# Substitutions in a minibinder against an archaeal SCP2 domain-containing protein

The starting design is an 83-residue minibinder that rests its first and third helices against an SCP2 domain-containing protein from a Lokiarchaeota archaeon. All structures and binding outcomes here are computational estimates, and none has been measured.

Target sequence: MPNSNEVNKVVTAQEVFDLMATAFNKDEALKLNKKVVVQYNVLGDGGGKWQMVLENGAYKINPGDSIPDATCTLTYDSLESFMGLRTGELGAIKAFTSGKVKFAGDRKIIQDVGKIFPAGKKK

Starting binder: MSKEESEKLIDDIYDVLDDEYDEFVEEHPDNITPEQVEKFFKKVYEKLRELEKKYGVEFSKEILKAIFKILIRQLREYYFPNN

Here is the predicted structure of the unmutated complex.
């Protein structure tokens, strides 16, 4: 990960998605027996909306919210929280209880996505 | 205890929960036994006792119960998602 002292380094949502790609667990993804659409909403600077479609042991991520009725929605209060959860610098229990991330939809699907894209470990 | 110190204690509590929970699920990716869960809870309890000493506090039974309810919910959701 970039050094926190790098003054000009800007965290982007694409960096988070790149880390998710390195963590992708196809064996867990193949356990899904249906199409899953995860809506990612990232508030604040550098934020935006993206949809991840999980189907047939594969996934893709597209900007926006054009697919209606996402299976679940994850809303992050900032890009920093989004990255911190991905790297493991922000723990999931802390993030949800402090309101840095909120979810809507099926809790089982959120757990399945977590197994498909396991977070990094804090040192 | 100051407001800043209380906020840091709360952060430290959640850090203990996250660190120990993540380690536990990594060590036991599929199945768990009552013995494994008991050992996990004991390790978490020991870490919470260290926080008590660090901050000069004593957690009430009500606070400890609330903390372990968080862990019980997390274990249930991870290992038994259809319940």
């Amino acid at each position: 990960m970039p050094n926190s002292n790098e003054v000009n380094k800007v965290v982007t949502a694409q960096e988070v998605f790149d880390l998710m790609a390195t963590a992708f667990n196809k064996d867990e993804a193949l356990k899904l027996n249906k199409k899953v659409v995860v809506q990612y909403n990232v508030l604040g600077d550098g934020g935006g909306k993206w949809q991840m479609v999980l189907e047939n042991g594969a996934y893709k991520i597209n900007p926006g919210d054009s697919i209606p009725d996402a299976t679940c929605t994850l809303t992050y209060d900032s890009l920093e929280s989004f990255m911190g959860l991905r790297t493991g610098e922000l723990g999931a229990i802390k993030a949800f209880t402090s309101g840095k991330v909120k979810f809507a939809g099926d809790r089982k699907i959120i757990q399945d996505v977590g197994k498909i894209f396991p977070a990094g470990k804090k040192k | 205890m100051s407001k800043e110190e209380s906020e840091k204690l709360i952060d430290d509590i959640y850090d203990v929960l996250d660190d120990e929970y993540d380690e536990f699920v990594e060590e036991h990716p599929d199945n768990i036994t009552p013995e494994q869960v008991e050992k996990f809870f004991k390790k978490v309890y020991e870490k919470l006792r260290e926080l008590e000493k660090k901050y000069g506090v004593e957690f009430s039974k009500e606070i400890l119960k609330a903390i372990f309810k968080i862990l019980i919910r997390q274990l249930r959701e991870y290992y038994f998602p259809n319940n």

On binder helix 1, Y14, L17, D18 and Y21 gather around target I93, and D18 hydrogen-bonds to the backbone of target A92, I93 and K94. Binder D15, D19 and E26 form salt bridges with target lysines. On helix 3, Q74 meets target I93, Y78 lies against target K115, and E77 pairs with target R107, which also has the like-charged binder R73 nearby. Substitutions always refer to the binder, and every residue numbered above 83 belongs to the target.

## 1. L17->F + E26->R + I70->L

The predicted outcome of L17->F + E26->R + I70->L for engagement of the target is a large loss. Originally, L17 sits against target I93, I70 grazes it, and E26 pairs with target K121. The mutant cannot be placed reliably, so its contacts are unknown. Arginine may repel K121 and phenylalanine may crowd I93, but neither effect is isolated.

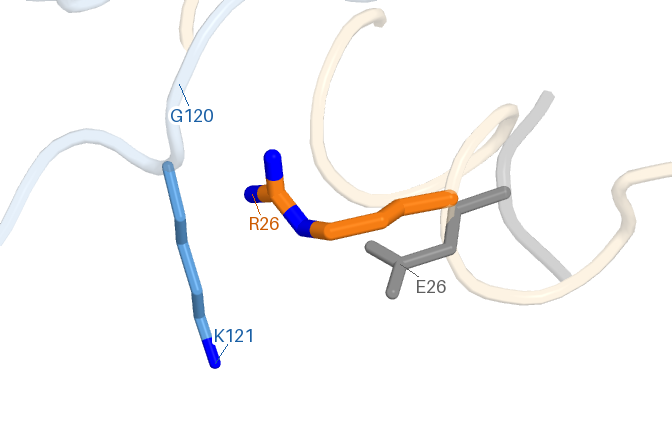
E26->R near target G120 and K121, with the old side chain gray, the new one orange and target residues blue. Each close-up shows one of several predicted models, with close polar atoms joined by dashes; the description keeps to bonds found in a majority of the models.

## 2. D11->N + Y14->E + L17->N

Modeling suggests that, upon D11->N + Y14->E + L17->N, the binder loses much of its affinity. In the starting design, Y14 covers target I93, K94 and T97, L17 adjoins I93, and D11 brushes K94. No dependable binding arrangement emerges for the mutant, plausibly because the polar replacements together strip nonpolar cover from I93.

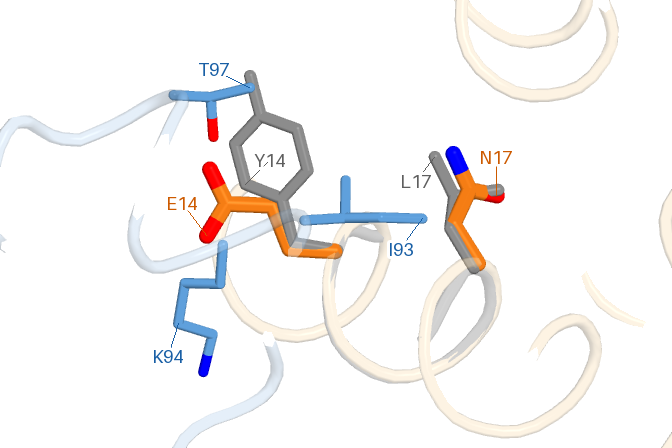
Y14->E + L17->N, overlaid on the earlier pose beside target I93, K94 and T97.

## 3. R73->D + E77->Y

The binder bearing R73->D + E77->Y is predicted to stick to the target about as well as the running best. D73 removes a positive charge near target R107 and makes no lasting contact. Y77 stays against R107 but trades the salt bridge for a backbone hydrogen bond with target Q111. Gains and losses may cancel, and the starting design stays.

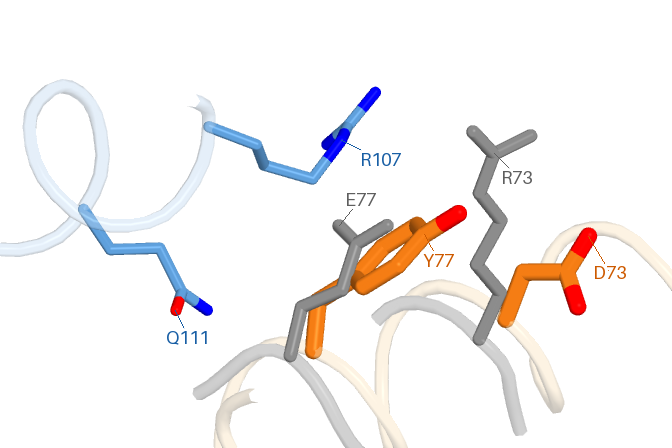
R73->D + E77->Y with target R107 and Q111.

## 4. L17->M + Q74->F + N82->T

If L17->M + Q74->F + N82->T is introduced, the computed verdict for binding is improvement. Where Q74 meets only target I93, F74 spans A92, I93 and F96. M17 keeps leucine's contact with I93, and T82 gives up a faint contact with target K108. Elsewhere, binder Y78 reaches target F103, Y14 hydrogen-bonds to target T97, and D15 loses its salt bridge to K94.

Burying more nonpolar surface under the new ring is a likely contributor, although the substitutions are not tested separately. This mutant becomes the running best.

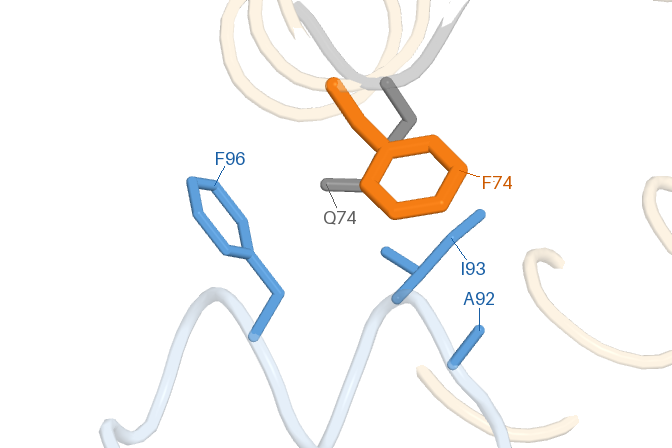
Q74->F against target A92, I93 and F96, with the old binder overlaid on the new pose.

## 5. D18->Y

The modeled outcome of D18->Y is a severe loss of binding. D18 nestles against target G91 and I93 and hydrogen-bonds to the backbone of A92, I93 and K94, at the start of a target helix. A small carboxylate suits the exposed amide groups at such a helix end. Tyrosine probably cannot reproduce that cap, and the mutant yields no trustworthy complex.

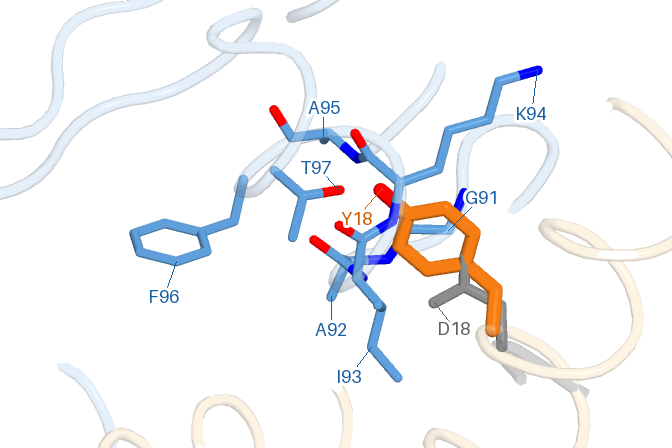
D18->Y, overlaid on the earlier pose beside target G91 through T97.

## 6. Y14->E + E77->D + Y78->M

Modeling suggests that the binder roughly retains its affinity upon Y14->E + E77->D + Y78->M. E14 leaves target I93 but keeps the K94 contact and the hydrogen bond to T97. D77 preserves the salt bridge to target R107, while M78 loses target F96 and F103 and only skims Q111. Binder D15 regains its salt bridge to K94, so electrostatic attraction may offset the lost packing. The substitutions are not kept.

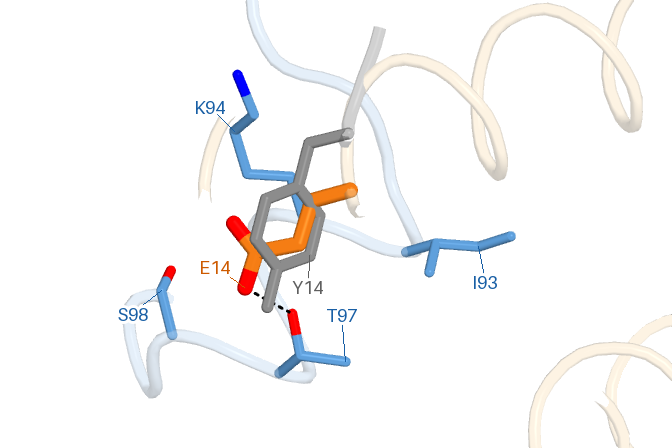
Y14->E with target I93, K94, T97 and S98.

## 7. Y14->N + D18->Y + Y78->M

The binder bearing Y14->N + D18->Y + Y78->M is expected to hold the target far less well than the running best. It replaces the rings facing target I93 and F96 along with the helix-capping aspartate, and its placement is too uncertain to assign contacts. D18->Y alone has a similar outcome and could suffice to explain this one.

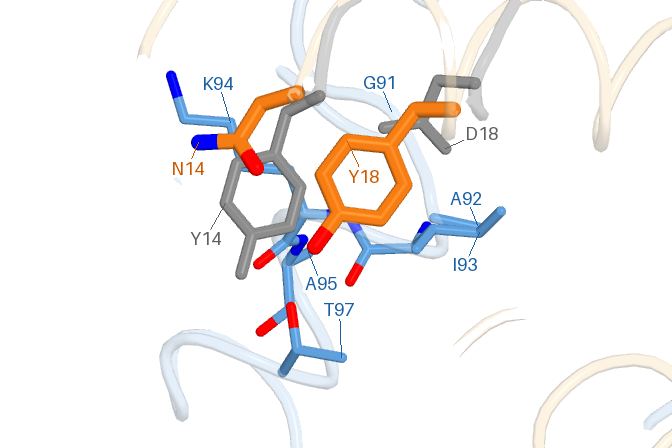
Y14->N + D18->Y, overlaid on the earlier pose beside target G91 through A95 and T97.

## 8. Y14->F

With Y14->F, the predicted verdict for binding is improvement. The ring stays on target I93 and K94, and the hydrogen bond to T97 gives way to packing against that residue. Binder Y79 also loses a backbone hydrogen bond with target Q111. Since only a hydroxyl is removed, its hydrogen bond may not repay the cost of shedding water in this setting. F14 is carried forward.

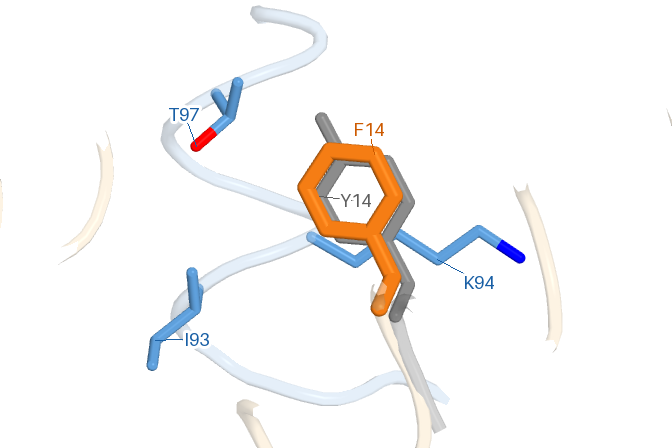
Y14->F with target I93, K94 and T97.

## 9. E62->R + E77->F

The computed outcome of E62->R + E77->F for target engagement is an improvement. Position 77 exchanges a backbone hydrogen bond with target R107 for packing against R107 and I110, while position 62 has no stable contact in either form. The binder shifts, bringing P81 onto target K108 and taking Y78 off F103.

The ring plausibly suits the isoleucine and the hydrocarbon stem of the arginine, though its contribution is not isolated. Both substitutions enter the running best.

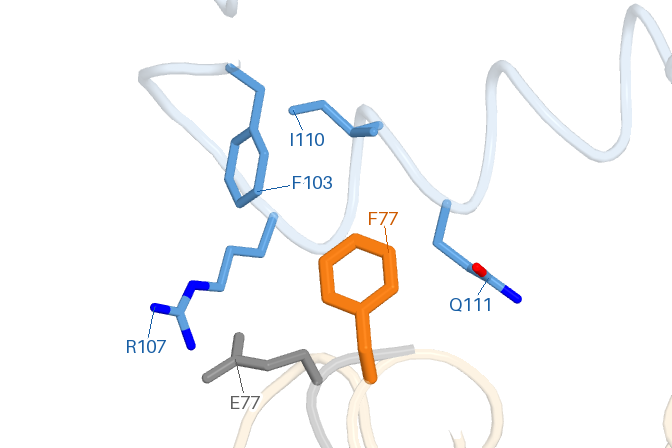
E77->F among target F103, R107, I110 and Q111, with the old binder overlaid on the new pose.

## 10. H28->N + T82->N

Modeling suggests that H28->N + T82->N leaves affinity about where it is. Both positions lie in binder loops. Neither H28 nor N28 holds a target contact, and N82 only brushes target K108, against which T82 rests. That peripheral contact appears to matter little, and the running best is unchanged.

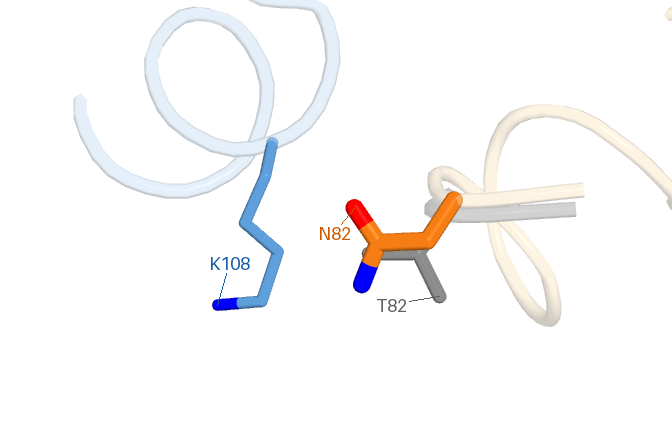
T82->N beside target K108.

## 11. H28->N + R62->E + T82->N

The binder bearing H28->N + R62->E + T82->N is predicted to stick better than the running best. Position 82 again loosens from target K108, positions 28 and 62 form no persistent contacts, and binder D15 loses its salt bridge to K94. These contacts do not explain the gain.

The only difference from mutant 10 is the restored E62, which may complement the positively charged target face from a distance or stabilize helix 3. All three substitutions are kept.

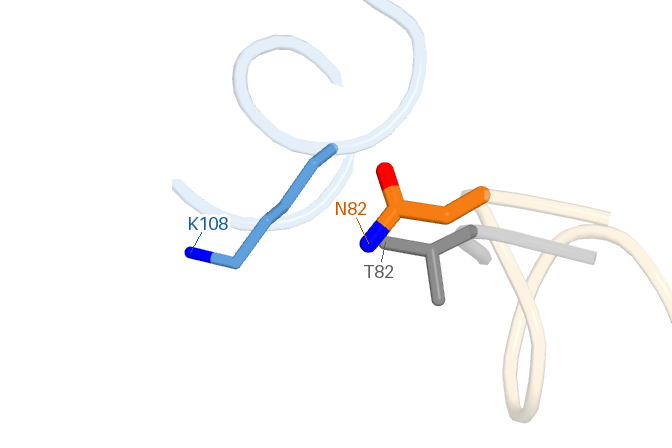
T82->N with target K108.

## 12. I70->H

If I70->H is introduced, the modeled verdict is strong impairment. I70 lightly touches target I93 and T97, whereas H70 settles against T97 alone. Binder P29 and D30 gain contacts with target K115, and R73 with F96, but F77 leaves I110. A polar ring may fit poorly beside this nonpolar patch and disturb the seating of helix 3, despite the added contacts.

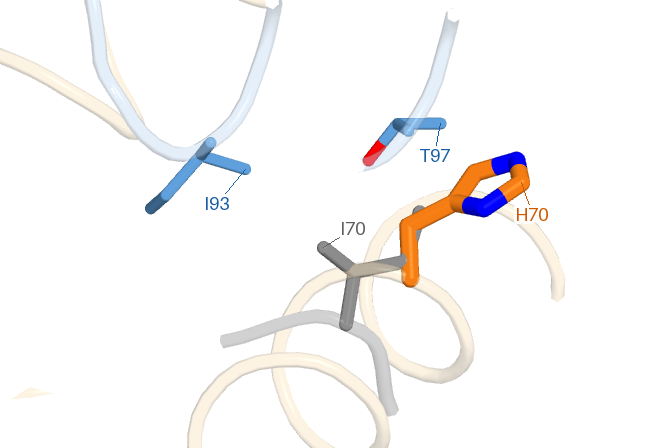
I70->H with target I93 and T97.

## 13. M17->H + Y78->I + P81->A

The predicted outcome of M17->H + Y78->I + P81->A is a large loss of engagement. H17 still meets target I93, but with a more polar side chain. I78 loses the packing and backbone hydrogen bond with target Q111, and A81 leaves K108 to graze R107. Binder F77 trades target I110 for F96, and D30 gains a salt bridge to K115. Any of the three substitutions could contribute to the loss.

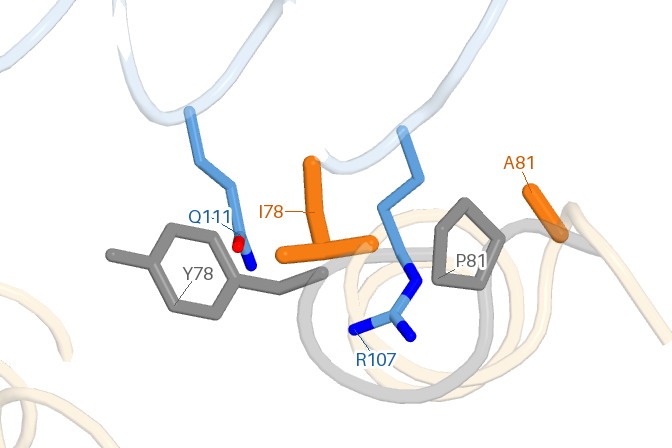
Y78->I + P81->A near target R107 and Q111, with the old binder overlaid on the new pose.

## 14. F14->Y + E26->M + F77->M

Modeling suggests that, upon F14->Y + E26->M + F77->M, the binder loses affinity. Y14 keeps the same neighbors but reverses the favorable change in mutant 8. M26 cannot form the salt bridge to target K121. M77 only skims target R107 and Q111, where F77 lies against F103, R107 and I110. Each is a plausible cost, and their shares are unresolved.

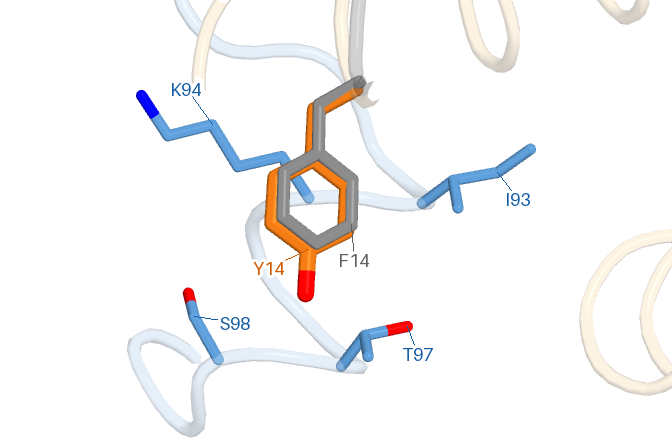
F14->Y with target I93, K94, T97 and S98.

## 15. D15->E + F74->Y + F77->Y

The binder bearing D15->E + F74->Y + F77->Y is expected to bind far more weakly than the running best. E15 preserves the salt bridge to target K122. Y74 keeps target I93 and F96 but loses A92, and Y77 keeps R107 but exchanges F103 and I110 for F96. One or both new hydroxyls may be hard to accommodate on this nonpolar surface, although a cost from E15 is not excluded.

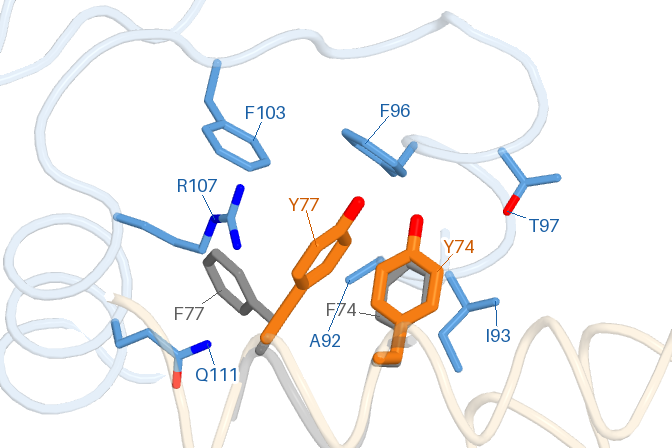
F74->Y + F77->Y among target A92, I93, F96, F103 and R107.

## 16. F74->W

With F74->W, the computed verdict is essentially no change. Tryptophan covers target A92, I93 and F96 as phenylalanine does. Binder F77 loses target F103, while D15 pairs with K94 and Y78 reaches K115. The site appears to admit a larger aromatic ring without net benefit, and F74 stays.

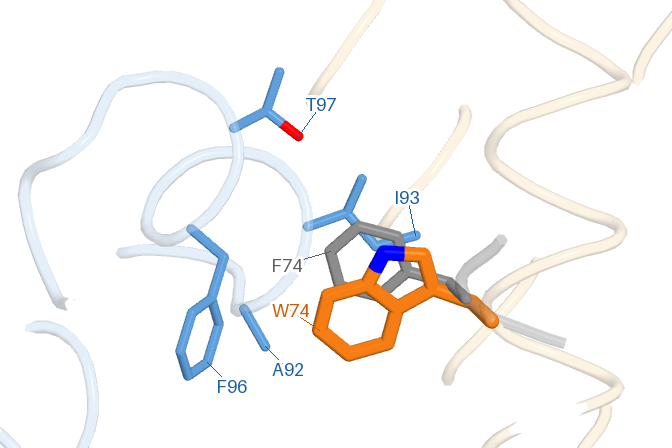
F74->W with target A92, I93, F96 and T97.

## 17. P81->E

The modeled outcome of P81->E for target engagement is a loss. Proline rests against target K108, whereas glutamate forms a salt bridge with R107. An exposed ion pair may be worth less than proline's packing and its stiffening of the binder loop. P81 is retained.

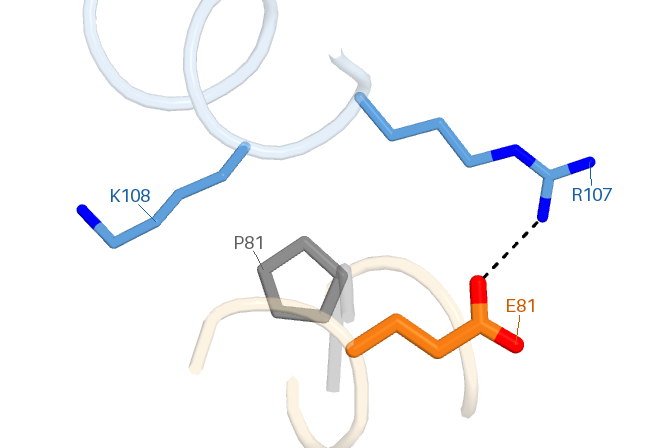
P81->E with target R107 and K108.

## 18. D18->N

Modeling suggests that D18->N lowers affinity. Asparagine still fits against target G91 and I93 and hydrogen-bonds to the I93 backbone, but the bonds to A92 and K94 disappear. Because the two side chains are nearly the same size, the loss points to the carboxylate's charge and its ability to accept hydrogen bonds. D18 is retained.

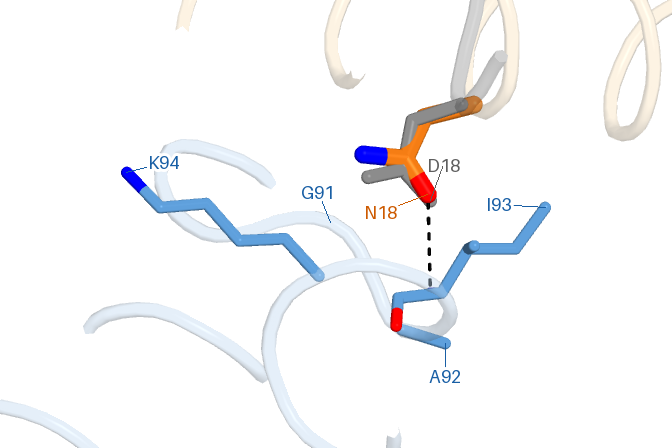
D18->N with target G91, A92, I93 and K94.

## The final design and what the target favors

The best design overall is mutant 11: MSKEESEKLIDDIFDVMDDEYDEFVEENPDNITPEQVEKFFKKVYEKLRELEKKYGVEFSKEILKAIFKILIRFLRFYYFPNN

It differs from the start by Y14->F + L17->M + H28->N + Q74->F + E77->F, with positions 62 and 82 back at their original residues. It is predicted to bind far better than the starting design, through a confidently modeled interface.

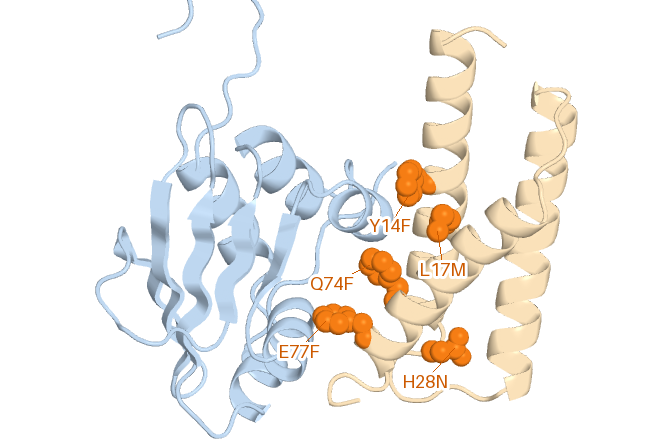
The final complex, with the target pale blue, the binder pale orange and side chains that differ from the start as orange spheres.

The predictions favor an aspartate at binder position 18 to cap the target helix at A92 through K94, with largely nonpolar side chains around target I93: F14, M17, Y21 and either phenylalanine or tryptophan at 74. Position 14 has some latitude, since phenylalanine outperforms tyrosine but glutamate is tolerated in one combination. F77 extends the packing over target F103, R107 and I110, with Y78 meeting Q111 and P81 meeting K108. At the rim, acidic D11, D15 and E26 complement target K94, K122 and K121, respectively.

Single substitutions argue against tyrosine or asparagine at 18, histidine at 70 and glutamate at 81. With less certainty, because the evidence comes from combined changes, the predictions also disfavor polar residues at 17, loss of the acid at 26, methionine at 77, and tyrosines at 74 and 77 together.